Client: The target is a 4-vinyl reductase (4VR) domain-containing protein from the Parcubacteria group: MINKDYNPPTTSSPTKVGVPELENLMKIKGEVKGVVFQTDADYILKKEGEQGLKKLEKRIKELGYPIDYRKGKALDLHPIGLRVISLLLIKDTFDWSDEEIRNMGYTAPTTSFIVKLLMKFFVSFMKFMSVVPGYWEKHYTAGNLEAINLNDKTKDATLHLKDIKIHPLFCLYLEGYFERMYQFVVGKEGGCRETECMFKGDPYHEYVLKLKK

The starting design is a 66-residue minibinder: MSKAELRAMSRDELIELLRRVIERYRRSGKVSERDLFDFSIILDFAENGILSDEPIAMAIFLLIHR

The two are predicted to dock like this:
Amino acid sequence: MINKDYNPPTTSSPTKVGVPELENLMKIKGEVKGVVFQTDADYILKKEGEQGLKKLEKRIKELGYPIDYRKGKALDLHPIGLRVISLLLIKDTFDWSDEEIRNMGYTAPTTSFIVKLLMKFFVSFMKFMSVVPGYWEKHYTAGNLEAINLNDKTKDATLHLKDIKIHPLFCLYLEGYFERMYQFVVGKEGGCRETECMFKGDPYHEYVLKLKK
Amino acid sequence: MSKAELRAMSRDELIELLRRVIERYRRSGKVSERDLFDFSIILDFAENGILSDEPIAMAIFLLIHR
Repeated sequence: MINKDYNPPTTSSPTKVGVPELENLMKIKGEVKGVVFQTDADYILKKEGEQGLKKLEKRIKELGYPIDYRKGKALDLHPIGLRVISLLLIKDTFDWSDEEIRNMGYTAPTTSFIVKLLMKFFVSFMKFMSVVPGYWEKHYTAGNLEAINLNDKTKDATLHLKDIKIHPLFCLYLEGYFERMYQFVVGKEGGCRETECMFKGDPYHEYVLKLKK
Repeated sequence: MSKAELRAMSRDELIELLRRVIERYRRSGKVSERDLFDFSIILDFAENGILSDEPIAMAIFLLIHR
């Protein structure tokens, strides 16, 4: 459930990077595995180099939220707020577009050679969709991700992320992430678009998975 | 173990071997926590029927020969 002390954004636009805004984000209920920061580091190193990552680490530390992106403990749990602060500072520090945040999410599933290789050998679309809730729970301790409206002929599916309201930037990241995971199952023609958004007044987040035409 | 030996194993044998190899790594401390997280995803996919026998065998082969 959403922490009642958390004051979520009223629009889908990113919030400002200031002390009150960052303290507010830390009130988001739930935790995330530290592996997400190492995944972000892989992308940041490719796009902005070592100097870019060091600049980001220094800036976040100076704001009071130090993150060791590369050497932190991947299995440790961190507040979801720290995940959001990281995304905000990445976007702000490098002046990235929303599309770049989406692309960071799209790239994330490919950061492990072993995982990427193994996903090429999926048994079936229906089996893959059946593990969606458990896959979310490997990363996050709050929220519920469900796969519904499955059609094995068309390879259509719908994802619902319920009982958690994180941040609009994270919605973009997830859209990219879900698209890439879907493409491992259905190929490069797999697409993902968010069609319902809690920051736009909807009761949950909805992502539609469909083959592109 | 060779790829041929792994390919000759049943699915249940492959999954059990994968569990044992991953647990050996966890106890040894010779792999990063990031690697352990990735291994846990592979094991979950194997146990839930997402992966056919070939990718499970290949995952074991790669882990044994790291």

Where do they meet?

Consultant: The binder's third helix, the following loop and its fourth helix lie against a largely helical site. The target offers hydrophobic side chains, including Ile114, Leu118, Phe121, Val131 and Tyr135, alongside charged ones such as Asp42 and Lys138. Both the structures and the verdicts on binding come from computation, not measurement.

Client: Each step edits the binder's parent sequence, meaning the best design so far. Might changing Ile41 to Tyr be expected to make it bind more poorly?

Consultant: Yes, poorer binding is expected. Ile41, in the third helix, rests against the target's Tyr135 and Lys138. The ring may be too bulky there, but the variant has no reliable modelled pose to check.

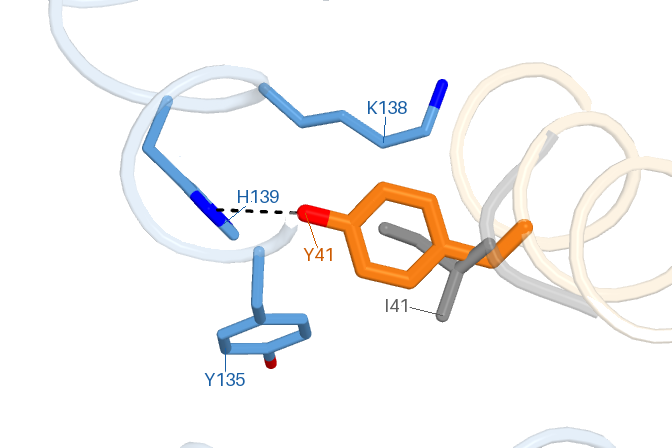
Ile41 to Tyr near the target's Tyr135, Lys138 and His139, with the old side chain gray, the new one orange and target residues blue. In every panel, a dashed line is a polar contact in that particular model; only those that persist from model to model count as bonds in the text.

Client: Is Asp44 to Ala, together with Phe45 to Tyr, likely to strengthen binding?

Consultant: No, the pair probably weakens it. Further along the same helix, Ala44 cannot keep the aspartate's salt bridge to the target's Lys138. Tyr45 holds on to the target's Val131 but loses Tyr135. Either loss could be responsible.

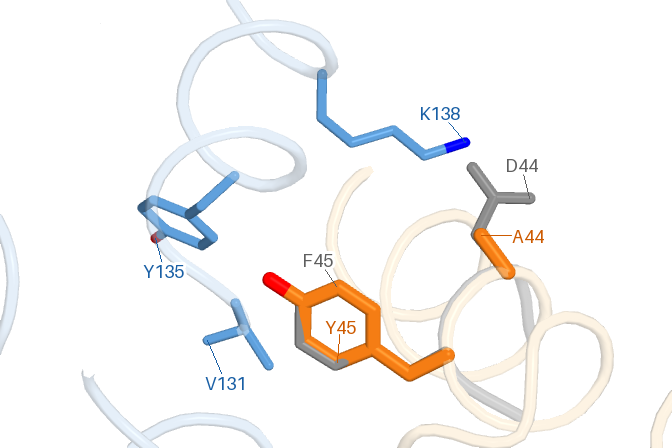
Asp44 to Ala and Phe45 to Tyr near the target's Val131, Tyr135 and Lys138, with the old binder laid onto the new pose.

Client: Is Pro55 to Ala predicted to improve on the parent sequence?

Consultant: Yes, an improvement is predicted, and Ala55 is carried forward. In the fourth helix, Pro55 leans on the target's Phe121, whereas alanine only grazes Leu118, so the contacts don't explain the gain. A small residue without proline's backbone constraint may let the helix settle better.

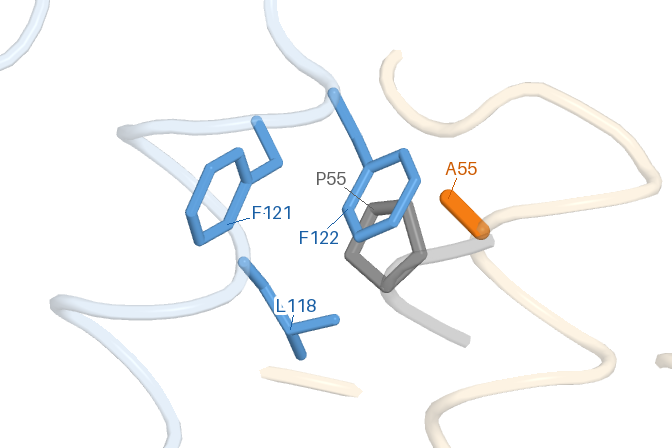
Pro55 to Ala beside the target's Leu118, Phe121 and Phe122.

Client: Does Phe45 to Tyr, on its own, represent an improvement in predicted binding?

Consultant: No, a predicted regression. Phe45 nestles against the target's Met119, Val131 and Tyr135, while tyrosine merely brushes Val131, Gly134 and Tyr135. The added hydroxyl probably suits this greasy patch poorly.

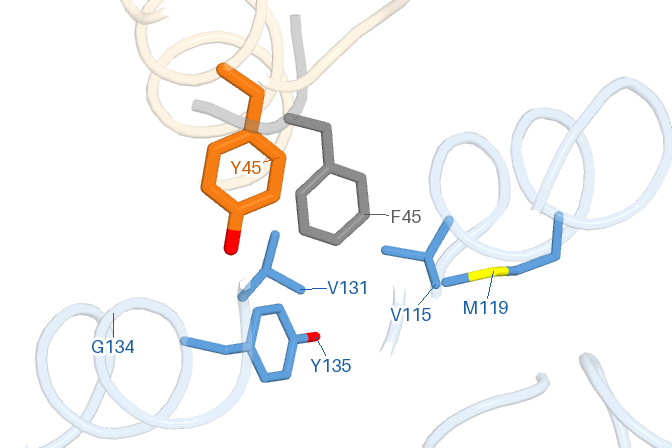
Phe45 to Tyr among the target's Met119, Val131, Gly134 and Tyr135.

Client: Good or bad for binding: Phe37 to Met with Gly49 to Trp?

Consultant: Very bad, by prediction. Phe37, in the third helix, sits among the target's Lys33, Val35, Leu75, Lys138 and His139, and Gly49, in the loop, makes a backbone hydrogen bond to the target's Lys127. Losing the ring or crowding the loop could each hurt, but no dependable pose emerges to tell them apart.

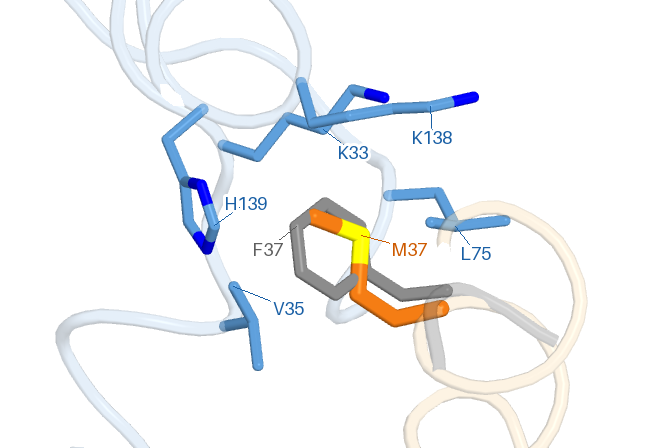
Phe37 to Met amid the target's Lys33, Val35, Leu75, Lys138 and His139.

Client: In the computational model, does Ala55 to Met tighten or loosen the complex?

Consultant: It loosens the modelled complex. Methionine reaches the target's Phe121 and Phe122, where alanine hardly meets Leu118, but the binder's Ile50 loses the target's Lys127. The longer side chain may nudge the neighboring loop out of place.

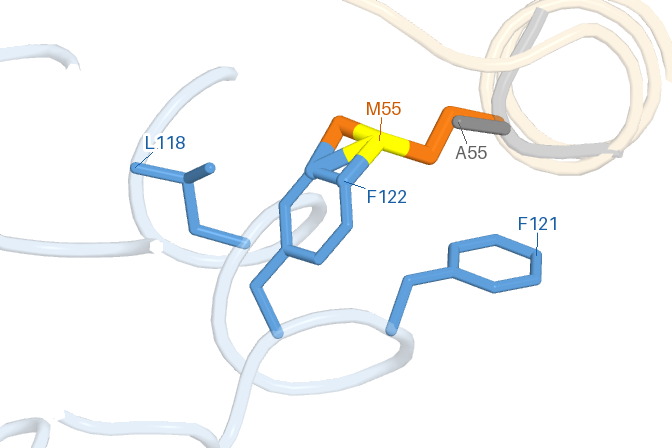
Ala55 to Met near the target's Leu118, Phe121 and Phe122, with the old binder laid onto the new pose.

Client: Might Glu33 to Gln with Ile42 to Leu be expected to bind more poorly?

Consultant: No; predicted binding is similar, so the parent sequence stays. Both edits are in the third helix. Gln33 keeps the glutamate's hydrogen bonds to the backbone of the target's Ala74 and Leu75, without placing a negative charge near Asp76. Leu42 retains the target's Ile114 but gives up Leu118, which the binder's Phe45 picks up. The edits may each be harmless, or may cancel.

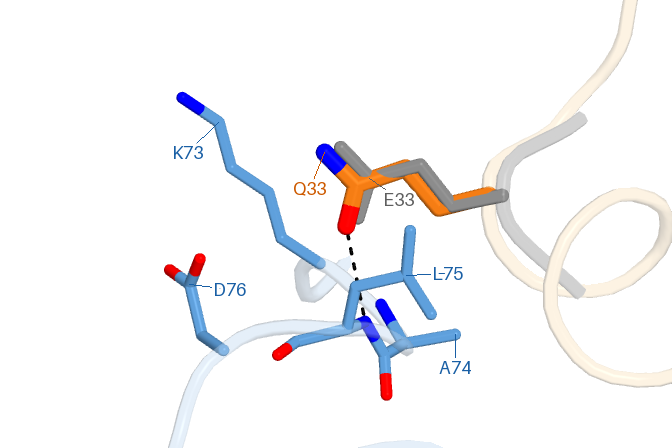
Glu33 to Gln beside the target's Lys73, Ala74, Leu75 and Asp76.

Client: Is Ile50 to Tyr likely to strengthen binding?

Consultant: No, it probably weakens it. From the loop, Ile50 touches the target's Val123, Lys127 and Val131; tyrosine keeps only Val131. The salt bridge from the binder's Asp44 to the target's Lys138 also disappears, suggesting that the large ring disturbs the fit.

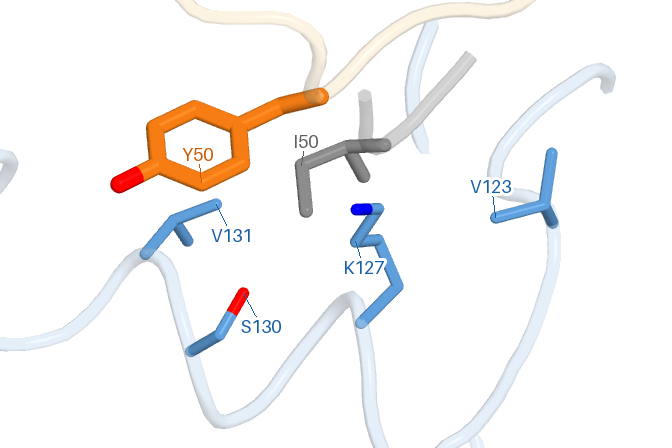
Ile50 to Tyr near the target's Val123, Lys127 and Val131.

Client: Is Glu33 to Phe predicted to improve on the parent sequence?

Consultant: No, the prediction is a step backward. Glutamate lies along the target's Lys73, Ala74 and Leu75, hydrogen-bonding to that loop's backbone. Phenylalanine cannot make those bonds and touches only Ala74, and the binder's Asp44 loses its salt bridge. This position appears to need a polar tip.

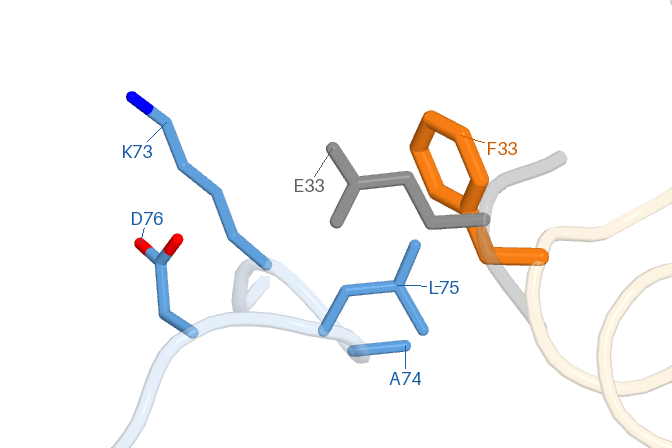
Glu33 to Phe against the target's loop from Lys73 to Asp76.

Client: Does Ile50 to Val represent an improvement in predicted binding?

Consultant: Yes, a predicted improvement, and Val50 joins the parent sequence. Valine keeps the target's Val131 and exchanges Val123 and Lys127 for Phe128. Being shorter but still hydrophobic, it may seat the loop more snugly.

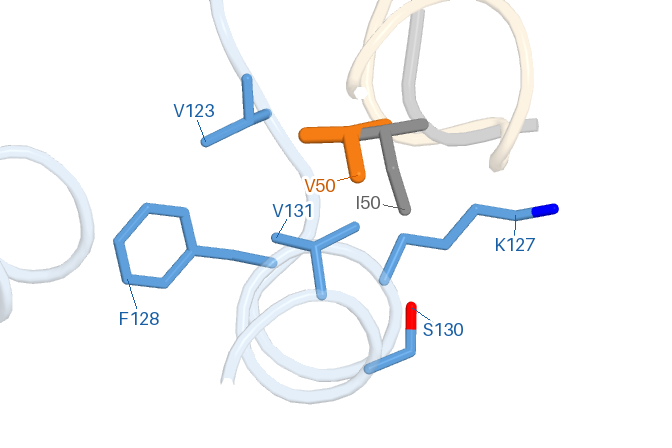
Ile50 to Val among the target's Val123, Lys127, Phe128 and Val131.

Client: Good or bad for binding: Val50 to Gln with Met58 to Glu?

Consultant: Very bad in the model, and the binder shifts position. Gln50 hydrogen-bonds to the target's Ser130 and keeps Val131 but loses Phe128. In the fourth helix, residue 58 moves from the target's Phe121 to Phe122, while the binder's Glu33 lets go of the target's Leu75. Both edits make a hydrophobic contact residue polar, and this step cannot apportion the blame.

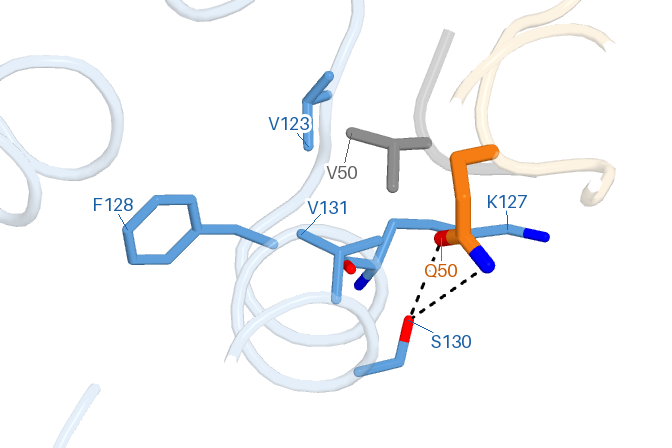
Val50 to Gln near the target's Phe128, Ser130 and Val131.

Client: In the model, does Ile41 to Thr tighten or loosen the complex?

Consultant: Neither; predicted binding is about the same, and Ile41 stays. Threonine gives up the target's Ile114 but still meets Tyr135 and Lys138. It branches close to the backbone as isoleucine does, so given the tyrosine result, compact shape may matter more here than hydrophobicity.

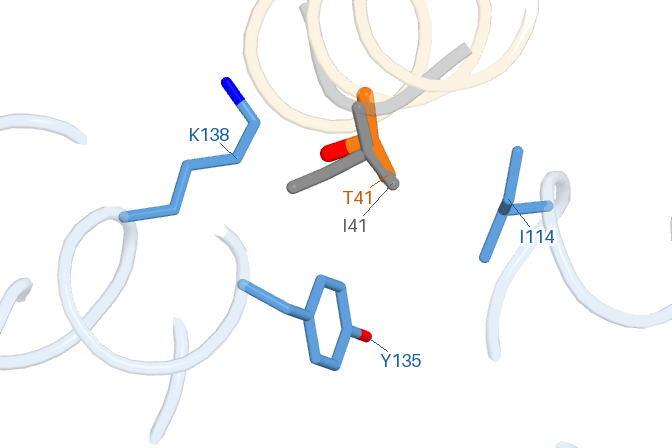
Ile41 to Thr beside the target's Ile114, Tyr135 and Lys138.

Client: Might Ala55 to Phe be expected to bind more poorly?

Consultant: Yes, poorer binding is expected. In the current parent sequence, Ala55 already rests on the target's Phe121. Phenylalanine adds Leu117, yet as with methionine, extra contact brings no benefit. Bulk here may hold the fourth helix away from its best position.

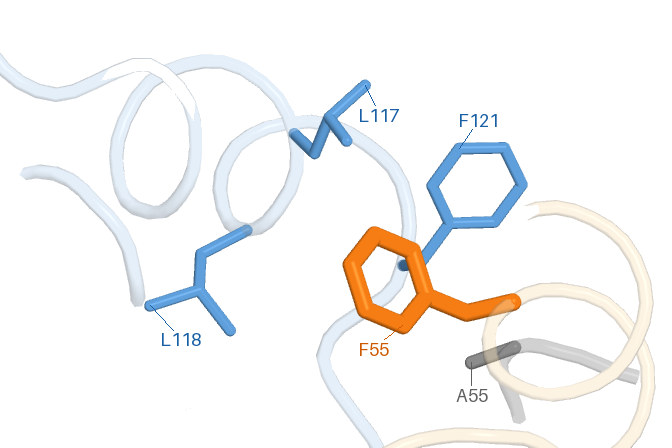
Ala55 to Phe near the target's Leu117, Leu118 and Phe121.

Client: Is Ile42 to Val with Met58 to Glu likely to strengthen binding?

Consultant: Yes, likely, and both edits are carried forward. Val42 keeps the isoleucine's contacts with the target's Phe113, Ile114 and Leu117. Glu58 retains Phe121, adds Leu117 and forms a salt bridge with the target's Lys120. The binder's Phe45 also gains the target's Phe128, and its Leu51 gains Ile114. The salt bridge is a plausible contributor, though neither edit is tested alone. In hindsight, Gln50 looks the likelier culprit in the earlier pair containing Glu58.

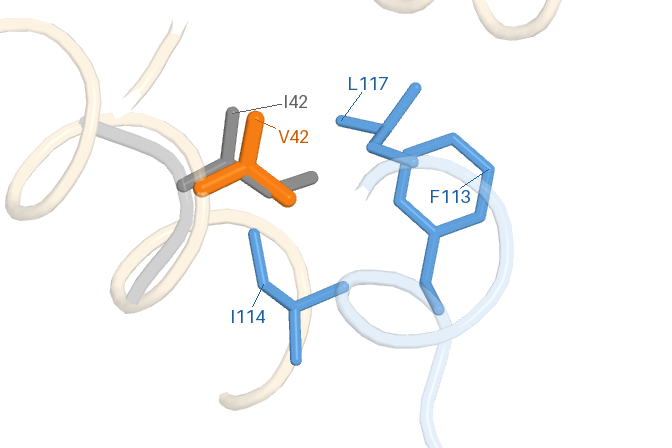
Ile42 to Val against the target's Phe113, Ile114 and Leu117.

Client: Is Glu54 to Arg predicted to improve on the parent sequence?

Consultant: No, a predicted step backward. Glu54, in the fourth helix, lies against the target's Phe121, while arginine finds no lasting partner. New hydrogen bonds elsewhere, to the target's Ser112 and Lys138, apparently don't compensate. A positive charge may also be unwelcome near the target's Lys120.

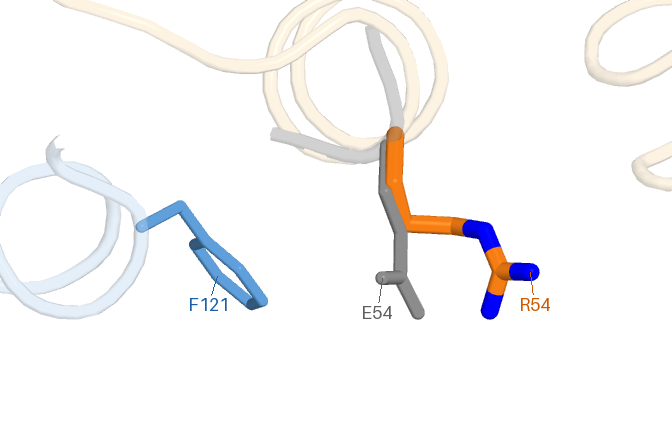
Glu54 to Arg beside the target's Phe121.

Client: Does Arg34 to Ser with Glu58 to Met represent an improvement in predicted binding?

Consultant: No, a large predicted regression. From the third helix, Arg34 lies on the target's Gln38, forms a salt bridge with its Asp42 and hydrogen-bonds to Thr111; serine is too short to do the same. Met58 loses the bridge to the target's Lys120 and only skims Phe121. Charge pairing seems valuable, but the separate costs are unknown.

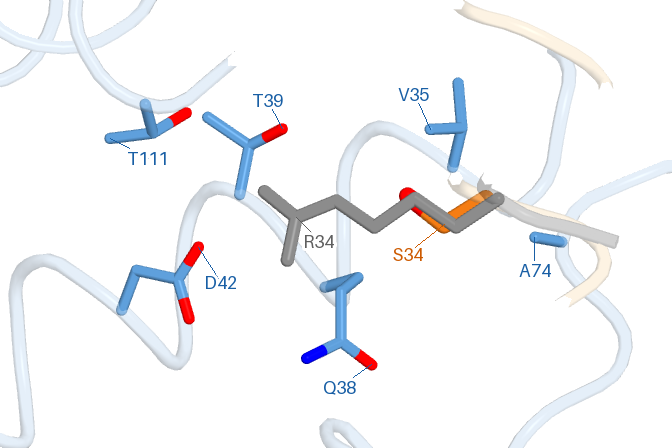
Arg34 to Ser near the target's Gln38, Asp42 and Thr111.

Client: Good or bad for binding: Phe37 to Tyr?

Consultant: Very bad, according to the prediction. Tyrosine gains a hydrogen bond to the target's His139 and keeps Val35 and Leu75, but loses Lys33 and Lys138. The binder's Phe45 also slips off the target's Phe128. Accommodating the hydroxyl probably displaces a closely fitted ring.

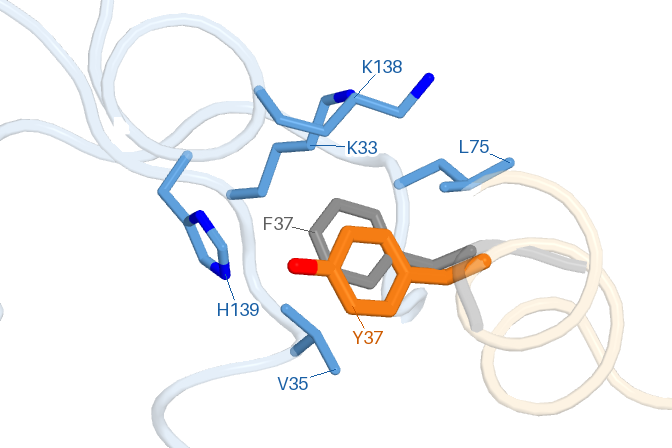
Phe37 to Tyr amid the target's Lys33, Val35, Leu75, Lys138 and His139.

Client: In the model, does Asp44 to Gln with Phe45 to Val tighten or loosen the complex?

Consultant: It loosens the modelled complex greatly. Gln44 still touches the target's Lys138 and adds Gly134. Phe45 spans the target's Ile114, Leu118, Phe128, Val131 and Tyr135, of which valine reaches only Val131. The lost ring is the likelier cause, although the edits come together.

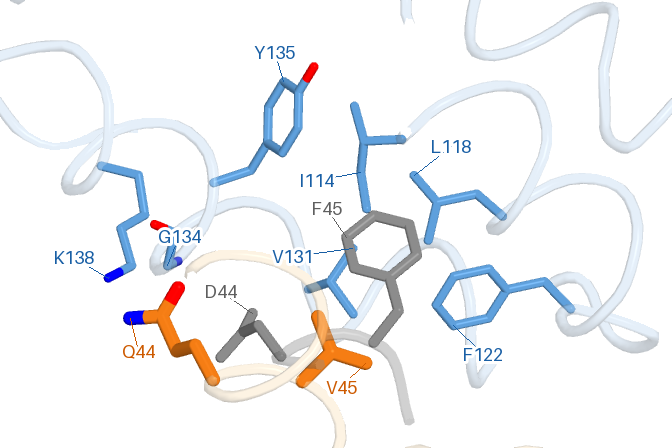
Phe45 to Val and Asp44 to Gln near the target's Ile114, Leu118, Val131, Tyr135 and Lys138.

Client: Which design comes out best overall?

Consultant: The one carrying Ile42 to Val, Ile50 to Val, Pro55 to Ala and Met58 to Glu. It is predicted to bind far better than the starting design, with a confidently modelled interface: MSKAELRAMSRDELIELLRRVIERYRRSGKVSERDLFDFSIVLDFAENGVLSDEAIAEAIFLLIHR

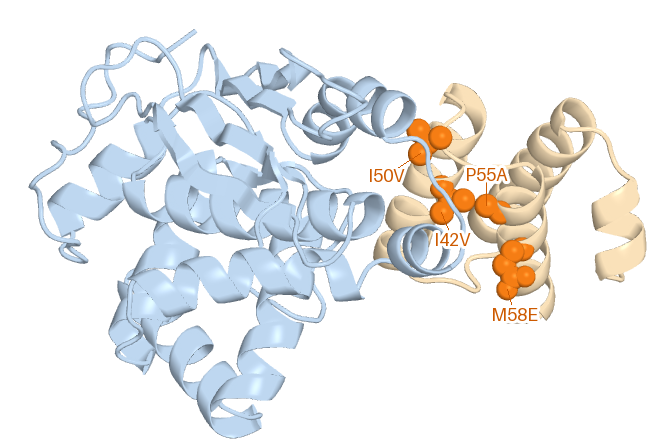
The whole final complex, with the target pale blue, the binder pale orange and the side chains that differ from the start as orange spheres.

Client: What does this target want from a binder?

Consultant: The predictions favor phenylalanine at binder positions 37 and 45, the first set among the target's Val35, Leu75 and His139, the second across the patch from Ile114 to Tyr135. Even tyrosine is disfavored at both.

Around those rings, they favor compact side chains: isoleucine or threonine at 41, valine at 50 and alanine at 55. Valine at 42 also fits, though its advantage appears only together with Glu58.

Among the binder's polar residues, they favor a hydrogen-bonding side chain at 33 for the backbone of the target's Ala74 and Leu75, and glutamate over arginine at 54. They also support Arg34 facing the target's Asp42 and Glu58 facing its Lys120, on evidence from paired edits.

They discourage bulk at 41, 50 and 55, a hydrophobic ring at 33, and probably a polar residue at 50. An added contact or hydrogen bond is no guarantee of better predicted binding, especially when existing packing is lost.